# A nanobody at an arginine-bearing strand of an archaeal cupin

An arginine, long and positively charged, projects from a strand near the end of the target, a cupin from a Thermoproteota archaeon. Two valines flank it, and loops carrying a lysine, a tryptophan and several aspartates lie nearby. The binder was a nanobody of 118 residues, numbered here sequentially, as is the target. All structures and effects on binding were computed predictions, presumably reasonable guesses, and none was measured.

Target sequence: MPKRLVEKPWGREFLIVDEPEYAAKILEMREGKPTSLHFHPLKKETLYVVSGRLRVETSERDYELSPGDEVTIEPGTEHRIVPLEDSQVLEVSTQPKDDTVRVSDPYRRAKVEKVA

Starting nanobody: QVKLEESGGGLVQAGGSLRLSCAASGSTISTYNMGWFRQAPGKEREFVADIQSSEDRTYYADSVKGRFTIYRDNYKNTVYLQMNSLKPEDTAVYYCNANDPDTEEMYWGQGTQVTVSS

Predicted starting complex, target first:
Amino acid sequence: MPKRLVEKPWGREFLIVDEPEYAAKILEMREGKPTSLHFHPLKKETLYVVSGRLRVETSERDYELSPGDEVTIEPGTEHRIVPLEDSQVLEVSTQPKDDTVRVSDPYRRAKVEKVA
Amino acid sequence: QVKLEESGGGLVQAGGSLRLSCAASGSTISTYNMGWFRQAPGKEREFVADIQSSEDRTYYADSVKGRFTIYRDNYKNTVYLQMNSLKPEDTAVYYCNANDPDTEEMYWGQGTQVTVSS
Repeated sequence: MPKRLVEKPWGREFLIVDEPEYAAKILEMREGKPTSLHFHPLKKETLYVVSGRLRVETSERDYELSPGDEVTIEPGTEHRIVPLEDSQVLEVSTQPKDDTVRVSDPYRRAKVEKVA
Repeated sequence: QVKLEESGGGLVQAGGSLRLSCAASGSTISTYNMGWFRQAPGKEREFVADIQSSEDRTYYADSVKGRFTIYRDNYKNTVYLQMNSLKPEDTAVYYCNANDPDTEEMYWGQGTQVTVSS
């Protein structure tokens, strides 16, 4: 059973393991709904595709992942996950699990005002 | 729905100090991750400092670690960046950012110029 469920613009996030040294989440991602571009100052994470297909865009290179594939994102690496199909992804990581710094937001740009 | 207004920038000699302020309106900042980014002419915007809504954990870019301190005052709905031991390389427009960690909504201020002369 998940310890926490969070609704996201791209789908849902289930925290399933929350130990002092490591954490794990299931990401339910909807086709065509990318995450924000973001990075983690301290968290190292590995994304493992359980089902579906996704592209992981990073500052270093892009990856296309199918079920059974994985990619490890080092701390400080800007990345975005782009689901090419509805996907389930296992994220395992170090702590802190919640050190996200967002660089851009692909969904909430409807306001006419921008940085002055 | 959050509006951010930076202030406190200016011209300062190398080795000097400045404190930037980012006043928020429209919502309280207590549940937001707040941060500072900067952009020098001809360069991409880069991360400077972040203070998380969770436990007020702070993170800094390596280039400013030990010299800059981010902190917030939830009663004044304001986040600050104390910048000490300034270097010419710190010259940039500094932007305040608010990010809701659950909805992923982001808000940016208009920026405040910091110029460090040698």

## CDR3 along the strand

The first variant was Asn99→His, in the binder's CDR3. The asparagine had rested against the target's Arg102 and hydrogen-bonded to it. In our computational screen, the replacement was predicted to weaken binding greatly. No reliable pose emerged, perhaps because the larger ring fitted poorly among the neighbours it had in this design.

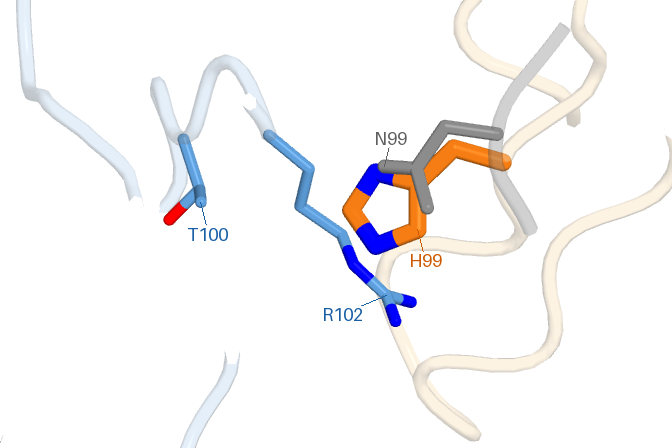
Asn99→His beside the target's Thr100 and Arg102, with the old side chain gray, the new one orange and target residues blue. Throughout, dashed lines are the polar contacts of just the one model drawn; the text follows the consensus of the predictions, so the two can differ.

Glu104→Tyr changed a binder residue that formed salt bridges with the target's Lys8 and Arg102, hydrogen-bonded to Trp10 and touched Pro9. According to the structural model, it sharply decreased binding. The nanobody could not be placed with confidence. A bulky, neutral ring was probably a poor substitute for a carboxylate between positive charges.

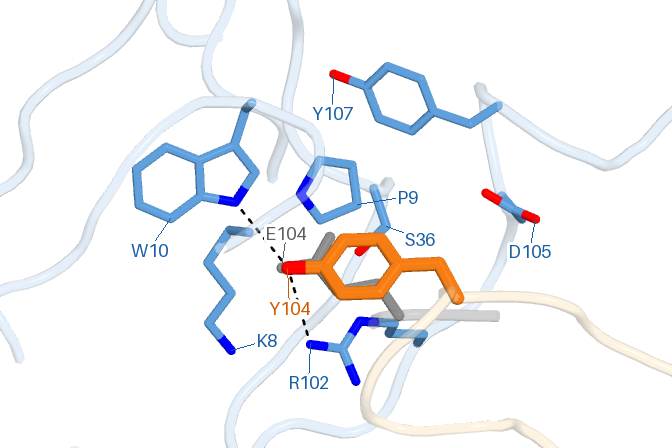
Glu104→Tyr among target residues including Lys8, Trp10 and Arg102.

Met106→Val shortened a binder side chain lying along the target from Arg102 to Asp105. The predicted effect on binding was favorable. Valine kept contact with Arg102, Val103 and Ser104, and backbone hydrogen bonds formed to the target's Asp105 and Arg108. The binder's Phe37 reached the target's Phe39, while its Asn97 and Glu104 bonded to the backbone of Arg102 and Ser36, respectively. Its Arg57 lost a salt bridge to the target's Asp98, and its Asp102 left Val6. A compact, branched side chain, which favors an extended backbone, may have seated CDR3 better. This became the best design so far.

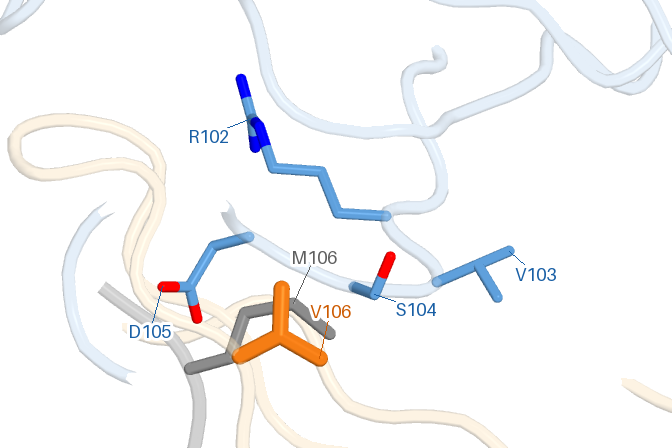
Met106→Val along the target's Arg102, Val103, Ser104 and Asp105.

## CDR2 and its neighbouring loops

Asp50→Pro altered a CDR2 residue in contact with the target's Val101. In this variant, the modelled interaction was weakened. Proline still met Val101 and the binder's Arg57 regained its salt bridge, but the binder's Phe47 lost its hold on Val101. Proline's rigid backbone may have disturbed the local fit.

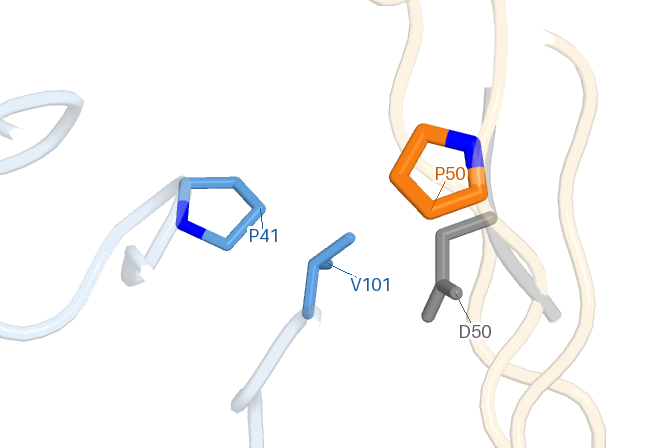
Asp50→Pro near the target's Pro41 and Val101.

The next variant combined Asp50→Leu + Tyr59→Ala + Pro101→Ile + Glu104→Ser. On the target, Asp50 had touched Val101, and Tyr59 had covered Pro41, Leu42, Pro96 and Asp99. Pro101 had made a backbone hydrogen bond to Lys8, and Glu104 had bridged Lys8 and Arg102. With these replacements in place, the binder was predicted to fall far behind the best design so far. Its pose was uncertain. Losing both an aromatic surface and a charge was plausibly costly, but no single replacement could be blamed.

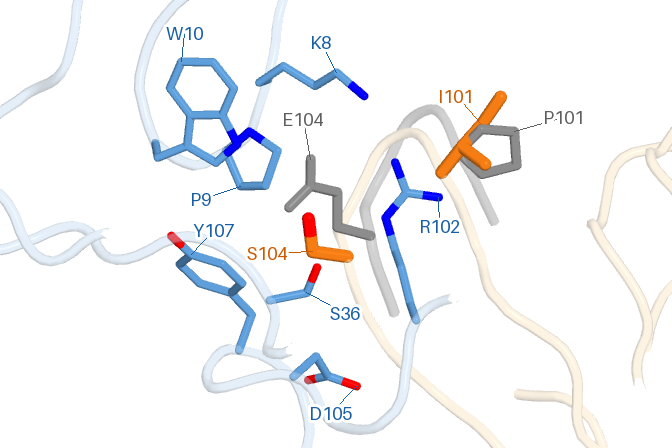
Glu104→Ser + Pro101→Ile, laid onto the earlier design's pose, near the target's Lys8, Trp10 and Arg102.

Gln52→Phe replaced a CDR2 residue that leaned on the target's Asp99 and hydrogen-bonded to the backbone of Thr100. The screen predicted much weaker binding. The ring touched both residues, and the binder's Arg57 again paired with Asp98, but the hydrogen bond was gone. This acidic loop seemed to prefer a polar partner to extra hydrophobic surface.

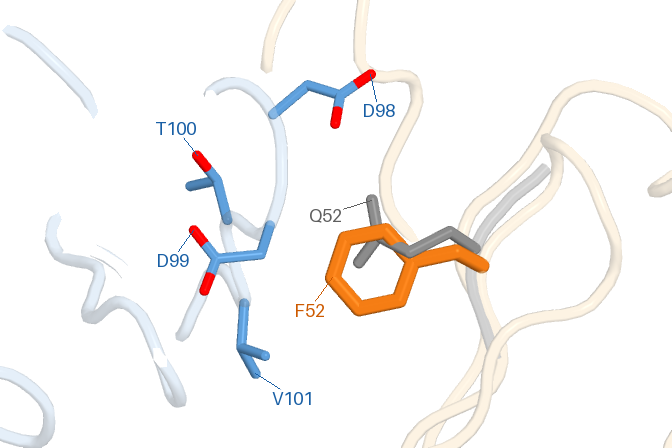
Gln52→Phe against the target's Asp98, Asp99, Thr100 and Val101.

Asn33→Ile + Asp50→Tyr + Glu104→Pro + Glu105→Leu spanned all three CDRs. Asn33 had bonded to the backbone of the target's Thr100, Asp50 had met Val101, Glu104 had paired with Lys8 and Arg102, and Glu105 had rested on Arg108. According to the model, the combination decreased binding severely. No convincing complex formed. The loss of the Glu104 carboxylate was one likely cause, though the effects could not be separated.

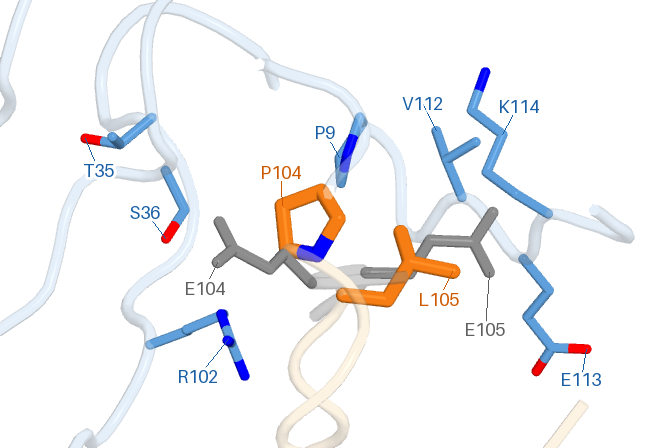
Glu104→Pro + Glu105→Leu near target residues including Pro9, Ser36 and Arg102.

## The rim and centre of CDR3

Asp102→Lys reversed the charge of a binder residue that only grazed the target's Glu7, Lys8 and Pro9. The computed effect was favorable for binding. Lysine stayed just as peripheral, so the contacts did not explain the gain, although longer-range attraction to Glu7 may have contributed. This variant, carrying Val106 and Lys102, became the best design so far.

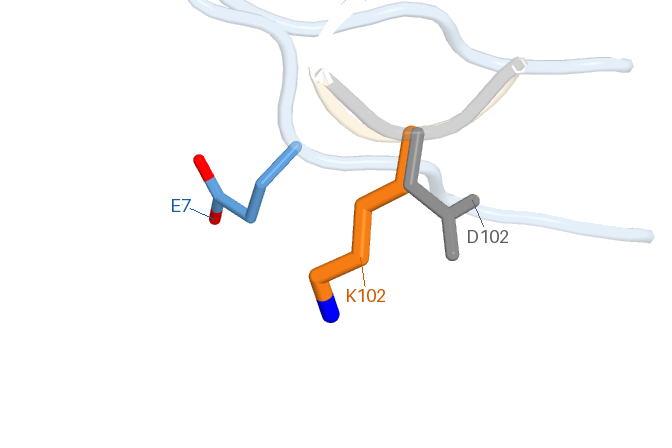
Asp102→Lys near the target's Glu7.

Asn99→His was then tried in this background, where the asparagine still hydrogen-bonded to the target's Arg102. The modelled interaction was greatly weakened. Again there was no dependable pose, suggesting that Val106 and Lys102 were not enough to accommodate the ring.

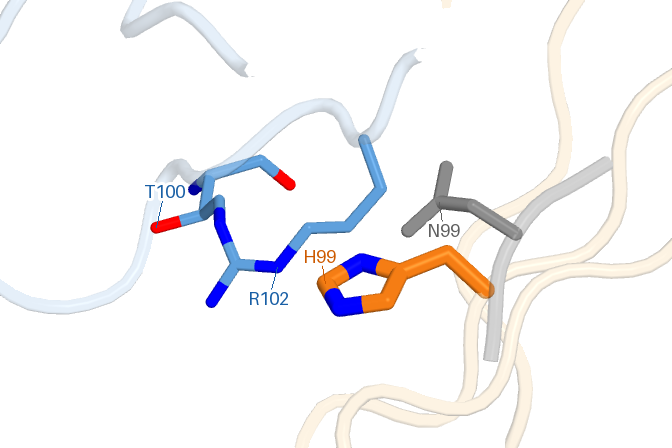
Asn99→His beside the target's Thr100 and Arg102.

Val106→Gly removed the binder side chain that lay against the target's Arg102, Val103 and Ser104. With glycine in place, the binder was predicted to underperform the best design so far by a wide margin. The pose shifted, leaving glycine only brushing the target's Asp105. The binder's Arg57, Asn97 and Trp108 lost hydrogen bonds to the target's backbone, so valine had probably kept a wider region aligned.

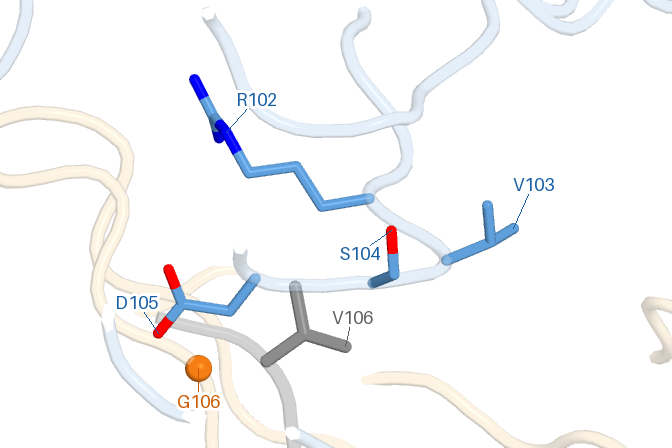
Val106→Gly beside the target's strand from Arg102 to Ser104, and Asp105.

Val106→Gln put a longer, polar side chain against the same stretch. In the screen, it was predicted to weaken binding greatly. The binder found no settled position, perhaps because an amide was poorly satisfied where a nonpolar group had lain.

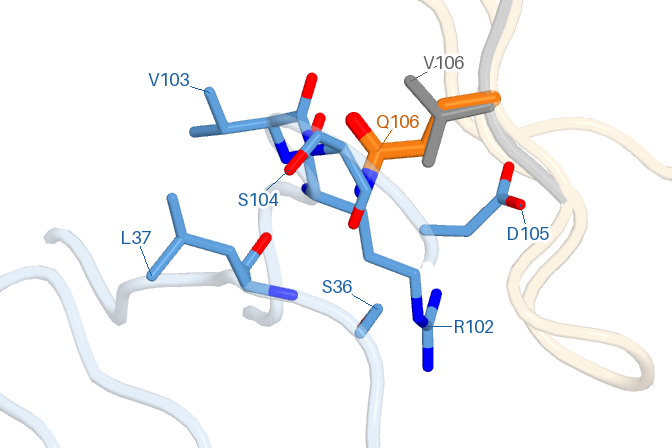
Val106→Gln, laid onto the earlier design's pose, near the target's Leu37, Arg102, Val103 and Ser104.

Glu105→Asp shortened a binder residue that by now hardly reached the target's Asp105. According to the model, it left binding essentially unaffected. The contact stayed marginal, which probably explained the tolerance. The binder's Phe37 gained contact with the target's Val103, while its Val106 lost the backbone bond to the target's Asp105. The replacement was not kept from this variant.

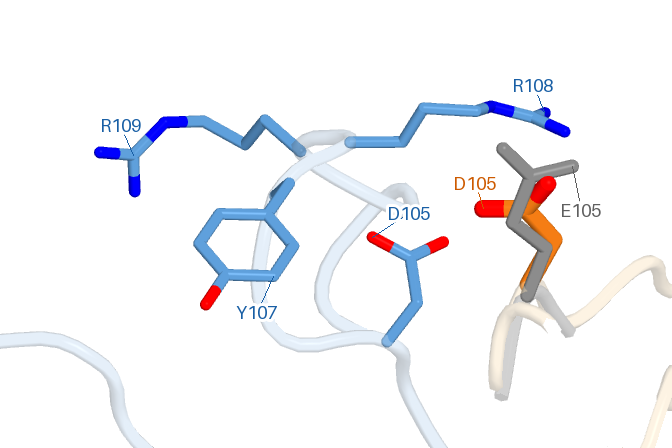
Glu105→Asp near the target's Asp105, Tyr107, Arg108 and Arg109.

## The three loops around the strand

Asn33→Gly + Ser53→Gly + Asn99→His + Glu105→Asp came next. Asn33 had only skirted the target's Thr100 and Arg102, and Ser53 had no lasting contact. Asn99 had bonded to Arg102, and Glu105 had lain at the edge of the target's Asp105. The predicted effect was favorable for binding.

Histidine now lay against the target's Val101 and Arg102, while neither glycine made steady contact. The binder's new Asp105 sat close to the like charge of the target's Asp105. The binder's Phe37 reached Val103 and its Glu104 settled against Ser36, while its Phe47 left Val101 and Glu104 lay less closely against Lys8. Alone, histidine had been strongly unfavorable and aspartate neutral, so the glycines may have supplied room or flexibility for the ring, although no variant isolated them. All four replacements entered the best design so far.

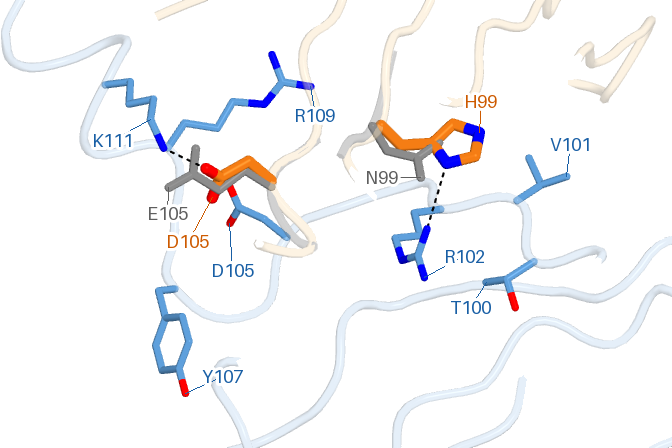
Asn99→His + Glu105→Asp near target residues including Val101, Arg102 and Asp105.

Asp50→Val returned to the binder residue facing the target's Val101. In this variant, the predicted interaction was much weakened. No trustworthy pose was obtained. Pairing valine with valine might look natural, but the aspartate may have had a polar or structural role that its target contact did not reveal.

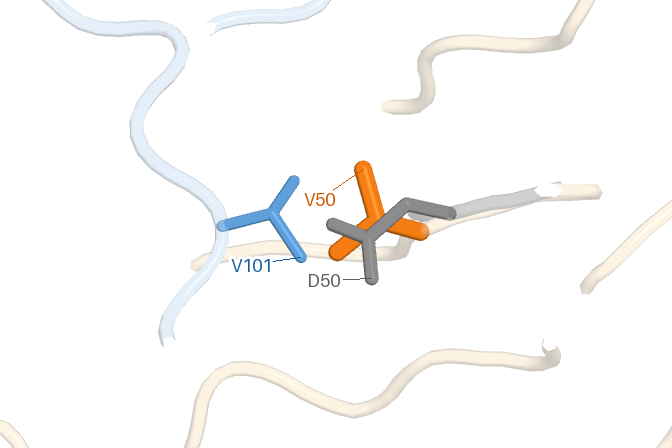
Asp50→Val facing the target's Val101.

Val106→Tyr enlarged the binder residue lying along the target from Arg102 to Asp105. With tyrosine in place, the binder was predicted to rank far below the best design so far. Its placement became unreliable, probably because the ring was too bulky for so close an approach.

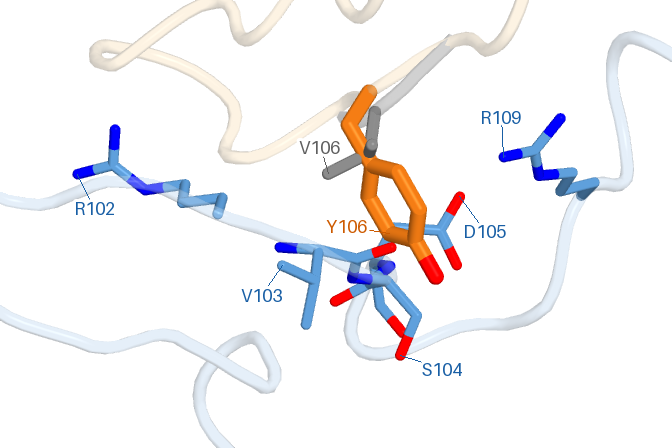
Val106→Tyr, laid onto the earlier design's pose, by the target's Arg102 to Asp105 and Arg109.

His99→Trp enlarged the binder's ring against the target's Val101 and Arg102. The screen predicted a large loss of binding. The complex was poorly defined, suggesting that the space which accepted histidine could not take an indole.

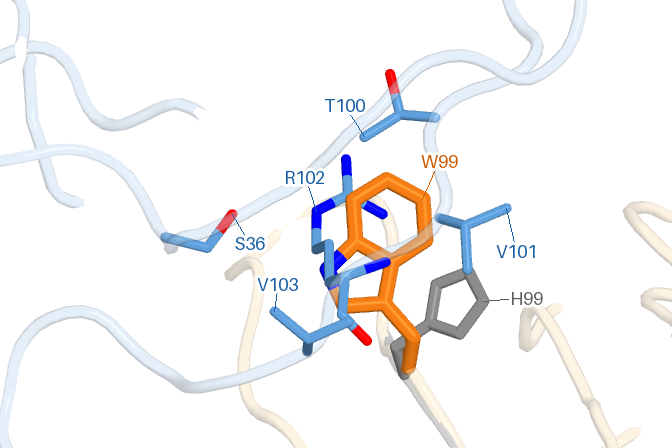
His99→Trp, laid onto the earlier design's pose, near the target's Ser36, Val101 and Arg102.

His99→Glu put a negative charge at that same contact with the target's Val101 and Arg102. According to the model, it decreased binding steeply. No credible pose supported a salt bridge. The arginine was already close to the binder's Glu104, and a second carboxylate may have been costly to bury.

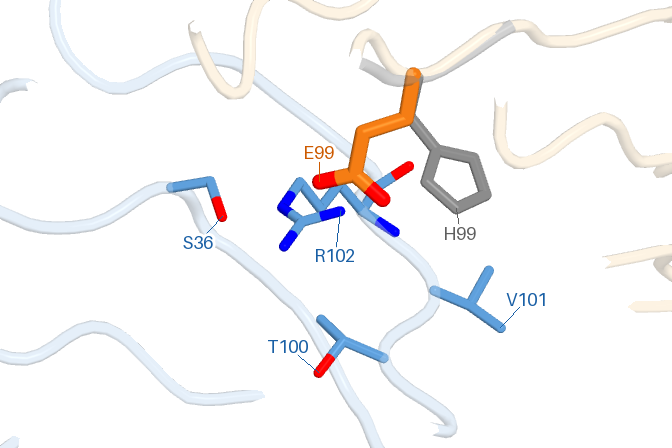
His99→Glu, laid onto the earlier design's pose, near the target's Thr100, Val101 and Arg102.

Val106→Gly was repeated in this background, again removing the side chain along the target's Arg102 to Asp105. The computed effect was strongly unfavorable. This time the pose could not be established, consistent with a continuing need for nonpolar contact there.

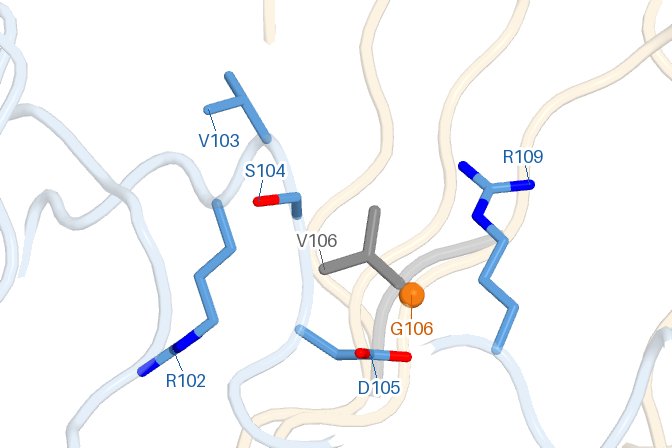
Val106→Gly beside the target's Arg102 to Asp105 and Arg109.

## The whole interface

The best design overall carried Asn33→Gly + Ser53→Gly + Asn99→His + Asp102→Lys + Glu105→Asp + Met106→Val. It was predicted to bind far better than the starting nanobody, with a confidently modelled interface.

Final nanobody: QVKLEESGGGLVQAGGSLRLSCAASGSTISTYGMGWFRQAPGKEREFVADIQGSEDRTYYADSVKGRFTIYRDNYKNTVYLQMNSLKPEDTAVYYCNAHDPKTEDVYWGQGTQVTVSS

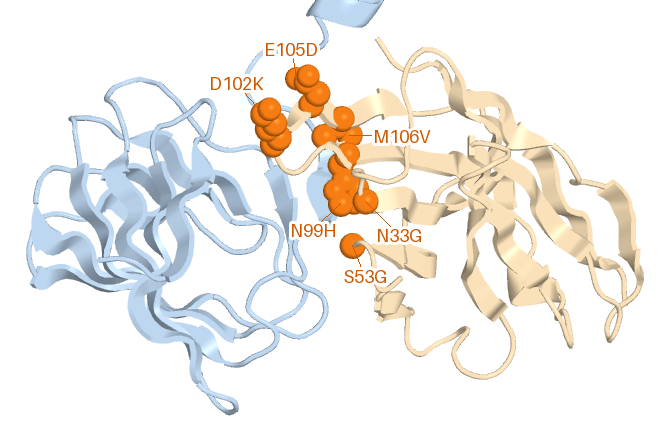
The final complex, with the target pale blue, the binder pale orange and side chains that differ from the start shown as orange spheres.

The predictions favored a binder fitted closely to the target's strand from Val101 to Ser104. Binder position 106 did best with compact, nonpolar valine, which surpassed methionine, whereas glycine, glutamine and tyrosine fared badly. Position 104 favored glutamate, reaching the target's Lys8, Trp10, Ser36 and Arg102, and every variant lacking it scored poorly. Position 99 accepted asparagine, or histidine when accompanied by Gly33, Gly53 and Asp105, but neither tryptophan nor glutamate in that setting.

In CDR2, the predictions favored keeping Asp50 and the hydrogen-bonding Gln52. The binder's Phe37, Phe47 and Tyr59 supplied aromatic contacts, and its Asn97 and Trp108 bonded to the strand's backbone, though none of these was tested alone. The rim was more forgiving, with lysine preferred to aspartate at binder position 102 and either acidic residue tolerated at 105. The changes to avoid, on these predictions, were oversized side chains against the strand, loss of the side chain at 106, and hydrophobic replacements at positions 50, 52 and 104.